# Shaping a minibinder against Spt5

The target is transcription elongation factor Spt5 from Archaeoglobi, possibly a single domain of it.

Target sequence: MSKFFLLKTTANQEKVVANLMEMAVKKYQLSVYSIMSPKEVKGYVFVEAEGMEDLLKAIRGVPHVKGVVKGEVGFHEIEHFLVPRKAAEQIKEGYRVEIVSGPFKGEMAVVKRVDEAKNEITVELIDAVVPIPITVKADHVRVIDRMEEEV

Starting minibinder: MSEAEIIKELLKKYPNFFEDLSEWLKEKGFDHFIVGNKPHPPLPERMVVYLIGIYLNANEEQKKIFLEKLEEIFKEYVSEEKYEKFKKVLEES

Predicted structure:
Amino acid sequence: MSKFFLLKTTANQEKVVANLMEMAVKKYQLSVYSIMSPKEVKGYVFVEAEGMEDLLKAIRGVPHVKGVVKGEVGFHEIEHFLVPRKAAEQIKEGYRVEIVSGPFKGEMAVVKRVDEAKNEITVELIDAVVPIPITVKADHVRVIDRMEEEV
Amino acid sequence: MSEAEIIKELLKKYPNFFEDLSEWLKEKGFDHFIVGNKPHPPLPERMVVYLIGIYLNANEEQKKIFLEKLEEIFKEYVSEEKYEKFKKVLEES
């Protein structure tokens, strides 16, 4: 029955905010269950609590709090930010991608192999005179087209 | 046995597991991942997600000491077999 809330903070003050909130939660025995500031999400703290009232008591007088984002957030949003998805899991053989980092930045390529365990893909550049397979990090490409047959 | 069932079993013998782990994480300088409080710890299913998140956001040295800490706790309150299963889930995430 717990709910999740998103707390907006001053960037790089998330740890200070979370620590001060924890002190208040313990002192007043508030029904606040989790306080999370994932590395990838600056300027926000995720809070699990019984209700908004518990959150508001926990942030009373805490510096660097800019406000509570209106409405609850779903656990799927929390999970998304806590557990980074591997980009390779969203790429299949035959997809067209643009390389967005490294020495081949800006080149278009076709995916020939996916290694989900290493989060890597092997591609062949579309415009290359010689089909040369290259292996890049899956995070260093942008999917342009899924390979579909046309009538 | 699911990972959440392993955590539920752990909590029966070690109710303060997550609070104590949270304090240990803070002491060891784990970044931006302050896990909750009492009196109501997260549900076992959500703890699994949190433990995976802690592991994936840790650097290699932190991953090593985190697994060592979990091994110590799981062997004492659950079993080595269930620790190895849980470790595999963390490493494969």

All structures and binding effects here come from computation, not measurement.

## The binder's strand and nearby helices

Step 1 is E23R/F33W. Binder E23 forms a salt bridge with target K26, and binder F33 rests on target L82. Predicted verdict: neutral, so the starting design remains the running best. R23 finds no lasting partner, while W33 reaches target M36 as well as L82. Either both changes matter little or they cancel.

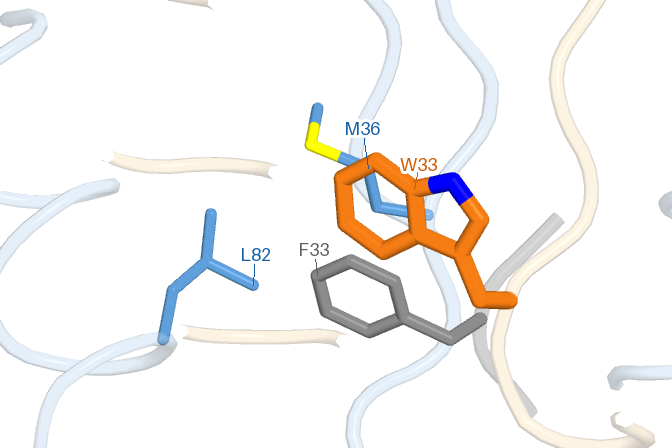
F33W beside target M36 and L82, with the old side chain gray, the new one orange and target residues blue. In every panel, a dashed line is a polar contact in that particular model; some don't hold up in repeat predictions, and the text doesn't count them.

Step 2 is N37A/K38E/R46W. Binder N37 lies against target V25, and K38 grazes target L30. Binder R46 hydrogen-bonds to target S2, leans on F4 and F75, and pairs with E48. The mutant is classed as affinity-reducing in the prediction. It cannot be placed reliably, but tryptophan's inability to form arginine's salt bridge may contribute.

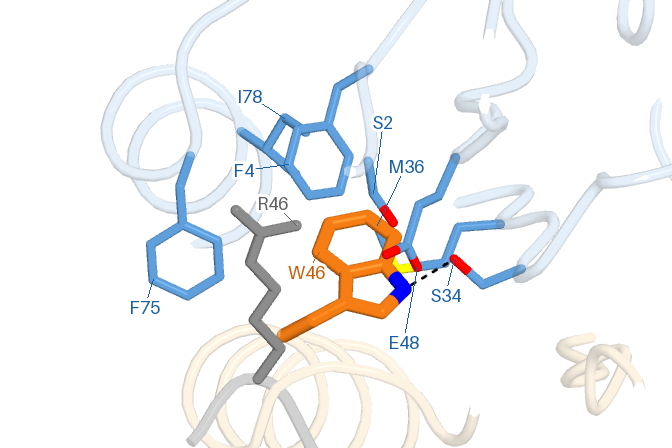
R46W near target F4, E48 and F75.

Step 3 is K26E/F33Q/N57L. Binder K26 pairs with target E22, F33 contacts target L82, and N57 hydrogen-bonds with target K39 and the L82 backbone. The variant's predicted affinity comes out far behind the running best. Its binding position is uncertain. Like charges, weaker nonpolar packing and the missing asparagine amide are all plausible costs.

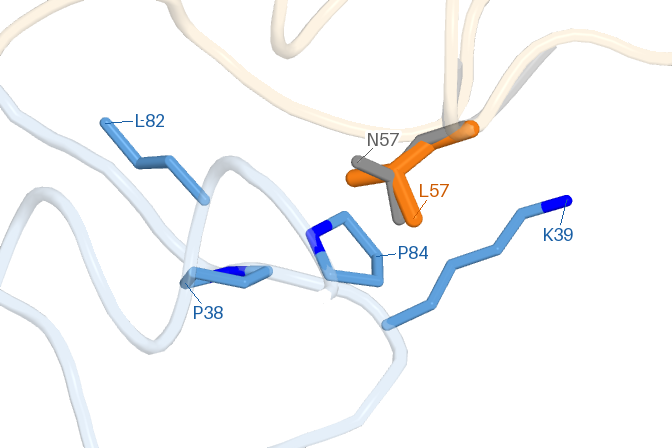
N57L, overlaid on the earlier pose, near target P38, K39, L82 and P84.

Step 4 is I34F/K38W. Binder I34 sits on target A18, and K38 brushes target L30. Predicted binding persists essentially unchanged, and neither substitution is kept. F34 contacts target A18 and E22 and makes a backbone hydrogen bond with target I35, while W38 only skims the surface. There seems to be room for rings here, but little reward.

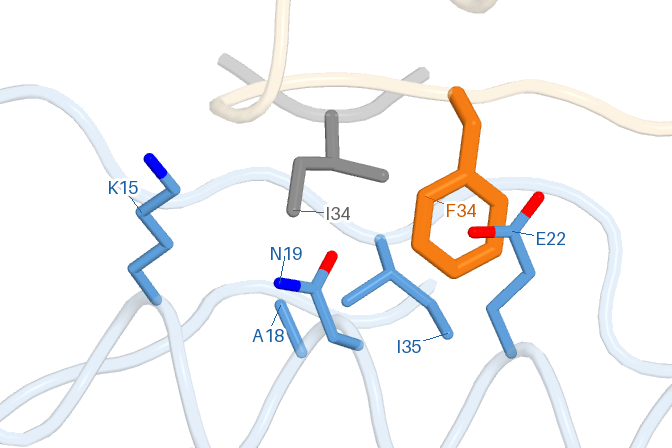
I34F near target A18, E22 and I35.

## The binder's second helix and loops

Step 5 is K26L/H32E/V49S. Binder K26 pairs with target E22, H32 hydrogen-bonds to target S37 through its backbone, and V49 lies on target F75 and E79. Predicted verdict: loss. No dependable complex emerges. Serine offers less nonpolar surface than valine, and glutamate may be repelled by nearby target E14.

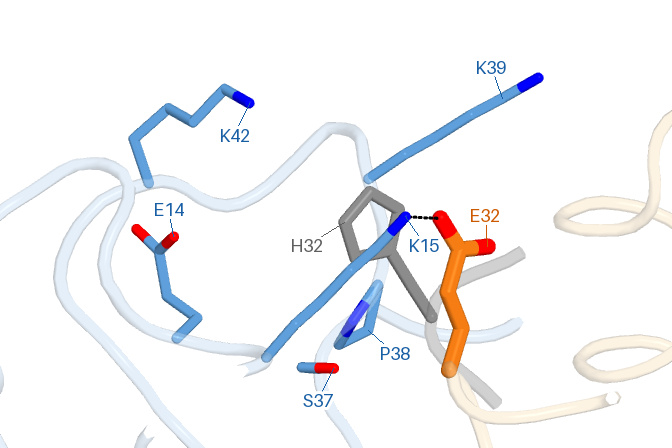
H32E near target E14, K15, S37 and K39.

Step 6 is E23K/K26E/H40R. Binder E23 and K26 form salt bridges with target K26 and E22, respectively, and binder H40 rests on target Y33. This mutant is predicted to be affinity-reducing. Its placement is unresolved, but both reversals would set like charges together, a likely penalty.

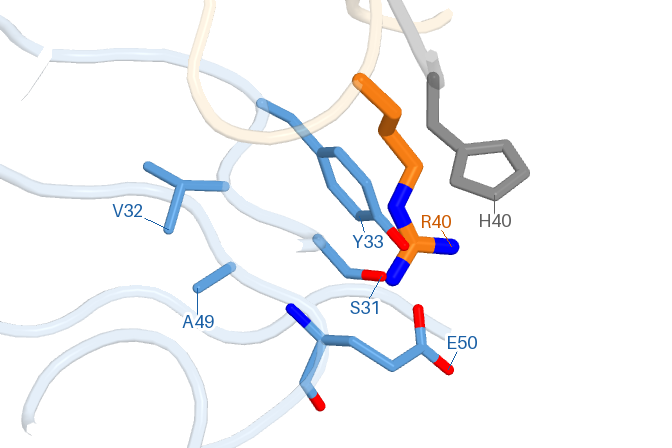
H40R, overlaid on the earlier pose, near target S31, V32 and Y33.

Step 7 is K26L/D31I/H32K. Binder K26 pairs with target E22, D31 has no lasting partner, and H32 bonds to target S37. Modelled affinity comes out behind the running best, with no trustworthy pose. Replacing H32 with either charge has now accompanied a loss, hinting that histidine itself suits this site, although K26L is present both times.

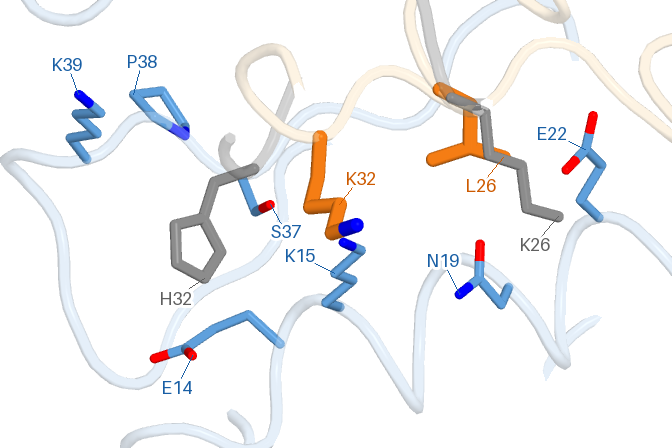
H32K and K26L, overlaid on the earlier pose, near target K15, E22 and S37.

Step 8 is D31N/F33L/S93E. Binder D31 makes no regular contact, F33 sits on target L82, and S93 grazes target K86. Predicted binding probably deteriorates. The variant's position is too uncertain to say why, though leucine may cover the target less well than an aromatic ring.

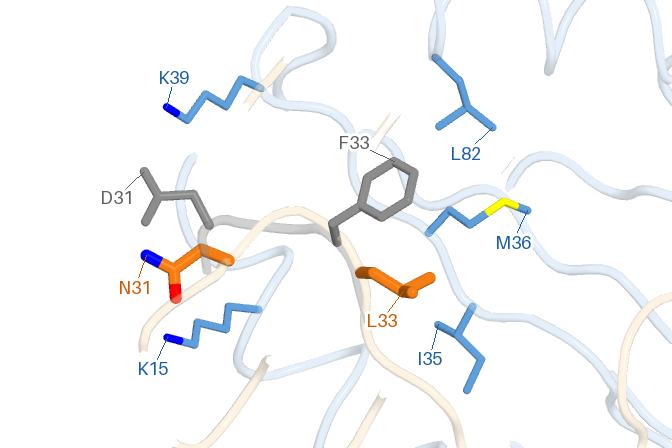
F33L and D31N, overlaid on the earlier pose, near target K15, M36 and L82.

Step 9 is D31Y/Y50A. Binder D31 lacks a steady partner, whereas Y50 lies across target S34, M36, F75 and L82 and hydrogen-bonds to E48. Predicted verdict: loss. No clear binding arrangement is found. Alanine would leave a largely hydrophobic patch uncovered, though D31Y may share the blame.

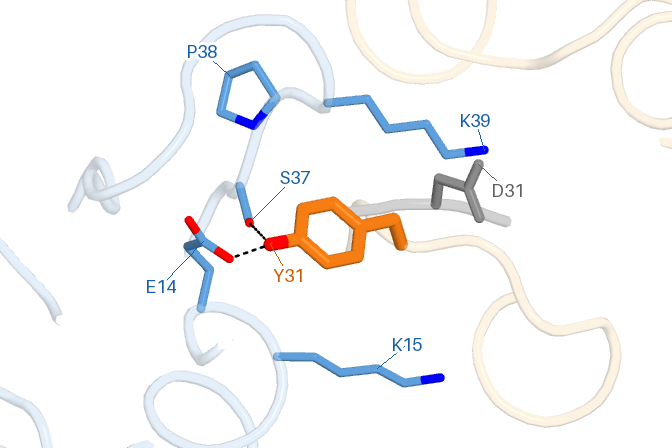
D31Y near target E14, K15 and K39.

Step 10 is E19R/K26V. Binder E19 has no lasting contact, and binder K26 pairs with target E22. The computed classification is affinity-neutral, so the starting design stays. Neither new residue engages the target, and binder L56 leaves target P84. The salt bridge appears dispensable, so its removal alone is unlikely to explain steps 3, 5, 6 and 7.

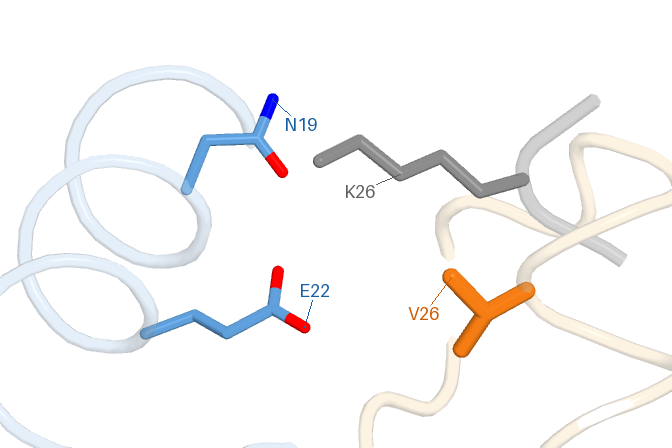
K26V near target N19 and E22.

## Along the target's strand

Step 11 is V35L/Y77N. Binder V35 only brushes target I35, and Y77 has no steady contact. The variant's predicted affinity comes out far ahead, and it becomes the running best. L35 settles on target S34 and M36, while N77 stays uninvolved. Binder H32 adds a hydrogen bond to the target S37 backbone, F33 reaches target P38 and N37 meets target Y33, although Y50 loses its bond to target E48. Leucine's longer reach may seat the strand better, but the two substitutions are not tested separately.

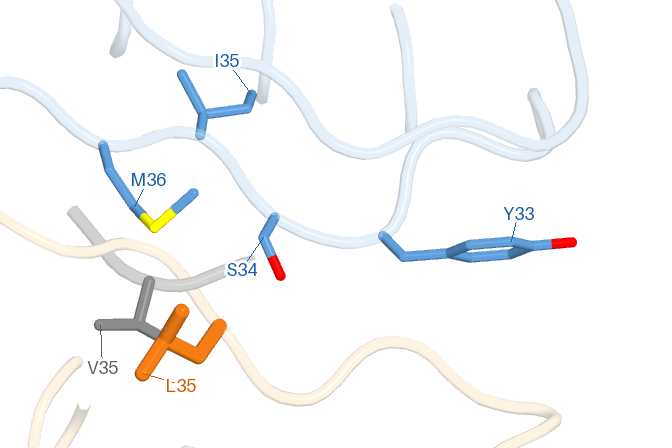
V35L beside target Y33, S34, I35 and M36.

Step 12 is N37L/G53A/N59S. Binder N37 now rests on target Y33, G53 skims target L82 and V83, and N59 has no regular partner. Predicted binding improves, and all three substitutions join the running best. L37 nestles among target E22, V32, Y33 and I35, and both it and binder G36 form backbone hydrogen bonds with Y33. A53 meets target L82, while S59 stays free. Fuller nonpolar packing and longer strand pairing are likely contributors, and alanine generally favors a helix more than glycine does.

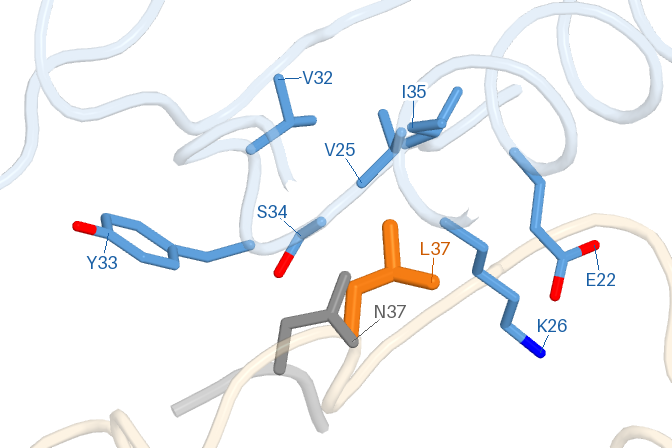
N37L among target E22, V25, V32, Y33 and I35.

## The binder's third helix and neighboring loops

Step 13 is Y50H/L56N. Binder Y50 covers target M36, F75 and L82, while L56 contacts target V83 and bonds through its backbone to K39. Predicted verdict: a large loss. H50 retains only M36, and N56 shifts to target P84. These more polar side chains probably cover the hydrophobic surface poorly.

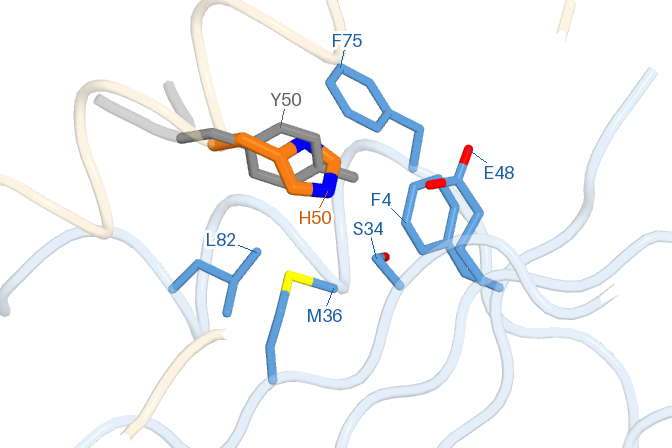
Y50H near target M36, F75 and L82.

Step 14 is D31Y/H40I. In the running best, binder D31 has a salt bridge with target K15, and H40 lies on target Y33. The mutant is modelled as affinity-reducing. Both new residues keep those neighbors, but tyrosine cannot form the salt bridge, and binder H32 loses touch with K15. An acid may suit position 31 best, consistent with steps 7 to 9.

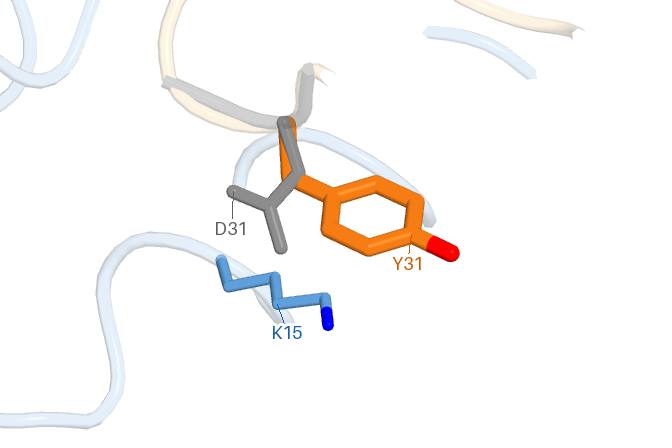
D31Y beside target K15.

Step 15 is H32Q/G36K/A53L. Binder H32 contacts target K15 and K39 and hydrogen-bonds with S37, G36 pairs with the target Y33 backbone, and A53 touches target L82. Predicted affinity comes out far behind the running best. The binder shifts: Q32 barely reaches the target, K36 pairs with target I35 instead, and F33 leaves target M36 and L82, though L53 still touches L82. Added bulk and the loss of histidine's bonds may together push the strand out of register.

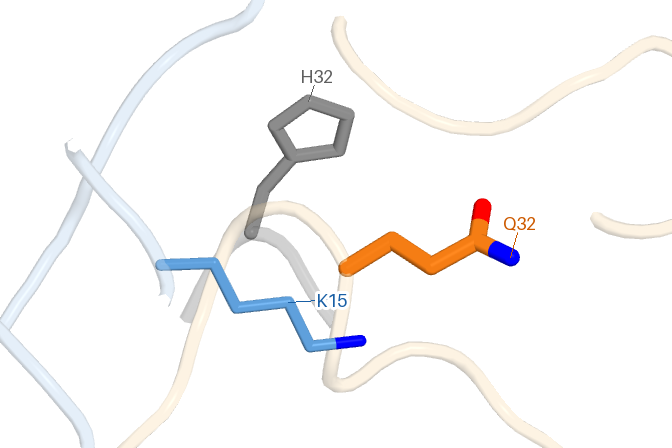
H32Q near target K15, with the earlier binder overlaid on the new pose.

Step 16 is R46L/A53P. Binder R46 now leans on target F75, and A53 on target L82. Predicted binding deteriorates sharply. Both contacts survive and L46 adds target F4, but binder F33 loses target L82, Y50 loses F75 and L56 loses its bond to K39. Proline lacks the backbone NH that a helix needs and may distort this one.

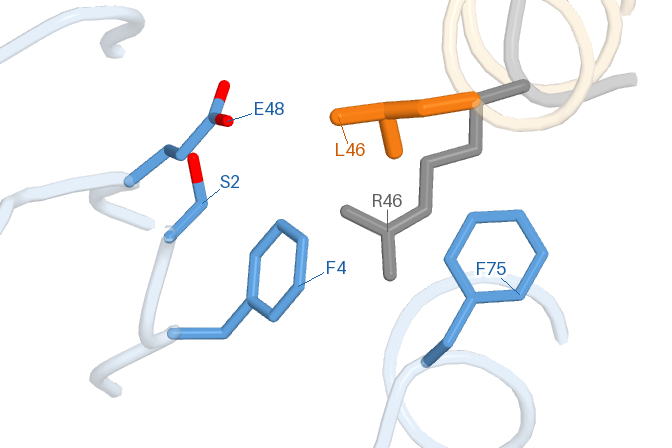
R46L near target S2, F4, E48 and F75.

Step 17 is R46N/A58E. Binder R46 rests on target F75, and A58 grazes target K39. Predicted verdict: loss. The replacements keep the same partners, so contacts do not explain the result. The missing positive charge near target E48 is one possibility.

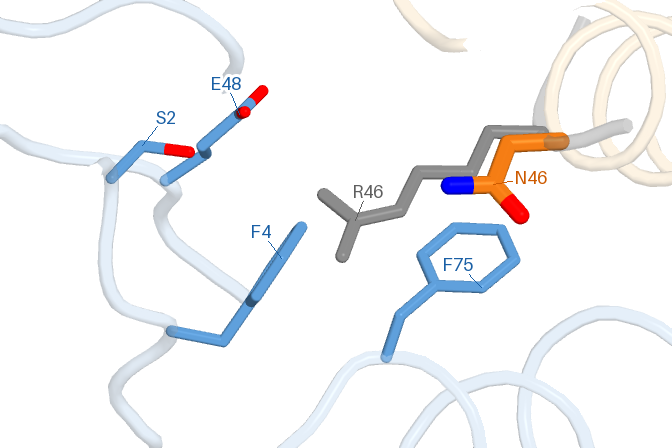
R46N near target S2, F4, E48 and F75.

Step 18 is I34V/R46Q/N57M. Binder I34 contacts target A18 and E22 and pairs with the I35 backbone, R46 touches target F75, and N57 hydrogen-bonds to the target K39 backbone. The prediction classes this mutant as strongly affinity-reducing. V34 keeps the pairing but leaves A18, Q46 adds target F4, and M57 lies on target P38. Neither binder residue 56 nor 57 now bonds to K39, which may loosen this end of the helix.

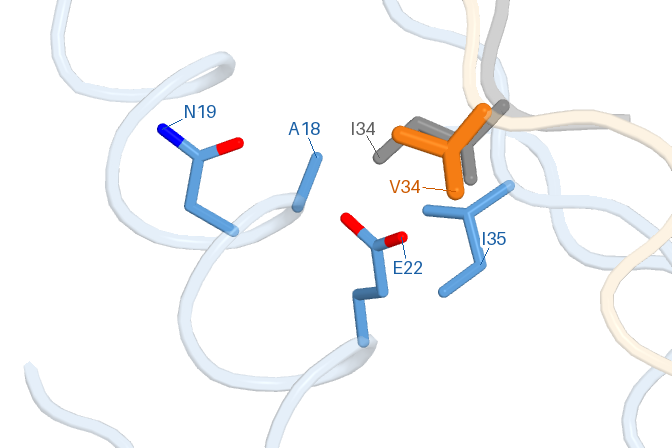
I34V near target A18, E22 and I35.

## The whole interface

The best design comes from step 12 and carries V35L/N37L/G53A/N59S/Y77N. It is predicted to bind far better than the start, with a confidently modelled interface.

Final sequence: MSEAEIIKELLKKYPNFFEDLSEWLKEKGFDHFILGLKPHPPLPERMVVYLIAIYLNASEEQKKIFLEKLEEIFKENVSEEKYEKFKKVLEES

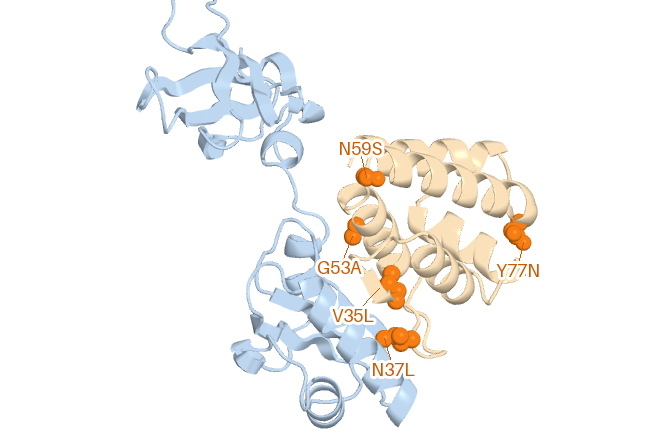
The final complex, with the target pale blue, the binder pale orange and side chains that differ from the start as orange spheres.

Because substitutions come in groups, preferences at single positions are inferences. The predictions favor a binder that pairs its backbone with target Y33, I35 and S37, using histidine at binder position 32, glycine at 36 and hydrophobic residues at 33, 34, 35 and 37, particularly leucine at the last two. They also favor covering target M36, F75, L82 and V83 with binder V49, Y50, I52, a small A53 and L56.

Around that core, the predictions favor keeping binder D31 by target K15, N57 by the target K39 backbone, H40 on target Y33 and R46 on target F75. The salt bridges from binder positions 23 and 26 seem individually optional. The changes to avoid are smaller or more polar residues over the hydrophobic patch, proline in the third helix, added bulk at 36 and 53, and reversing both of those charges together.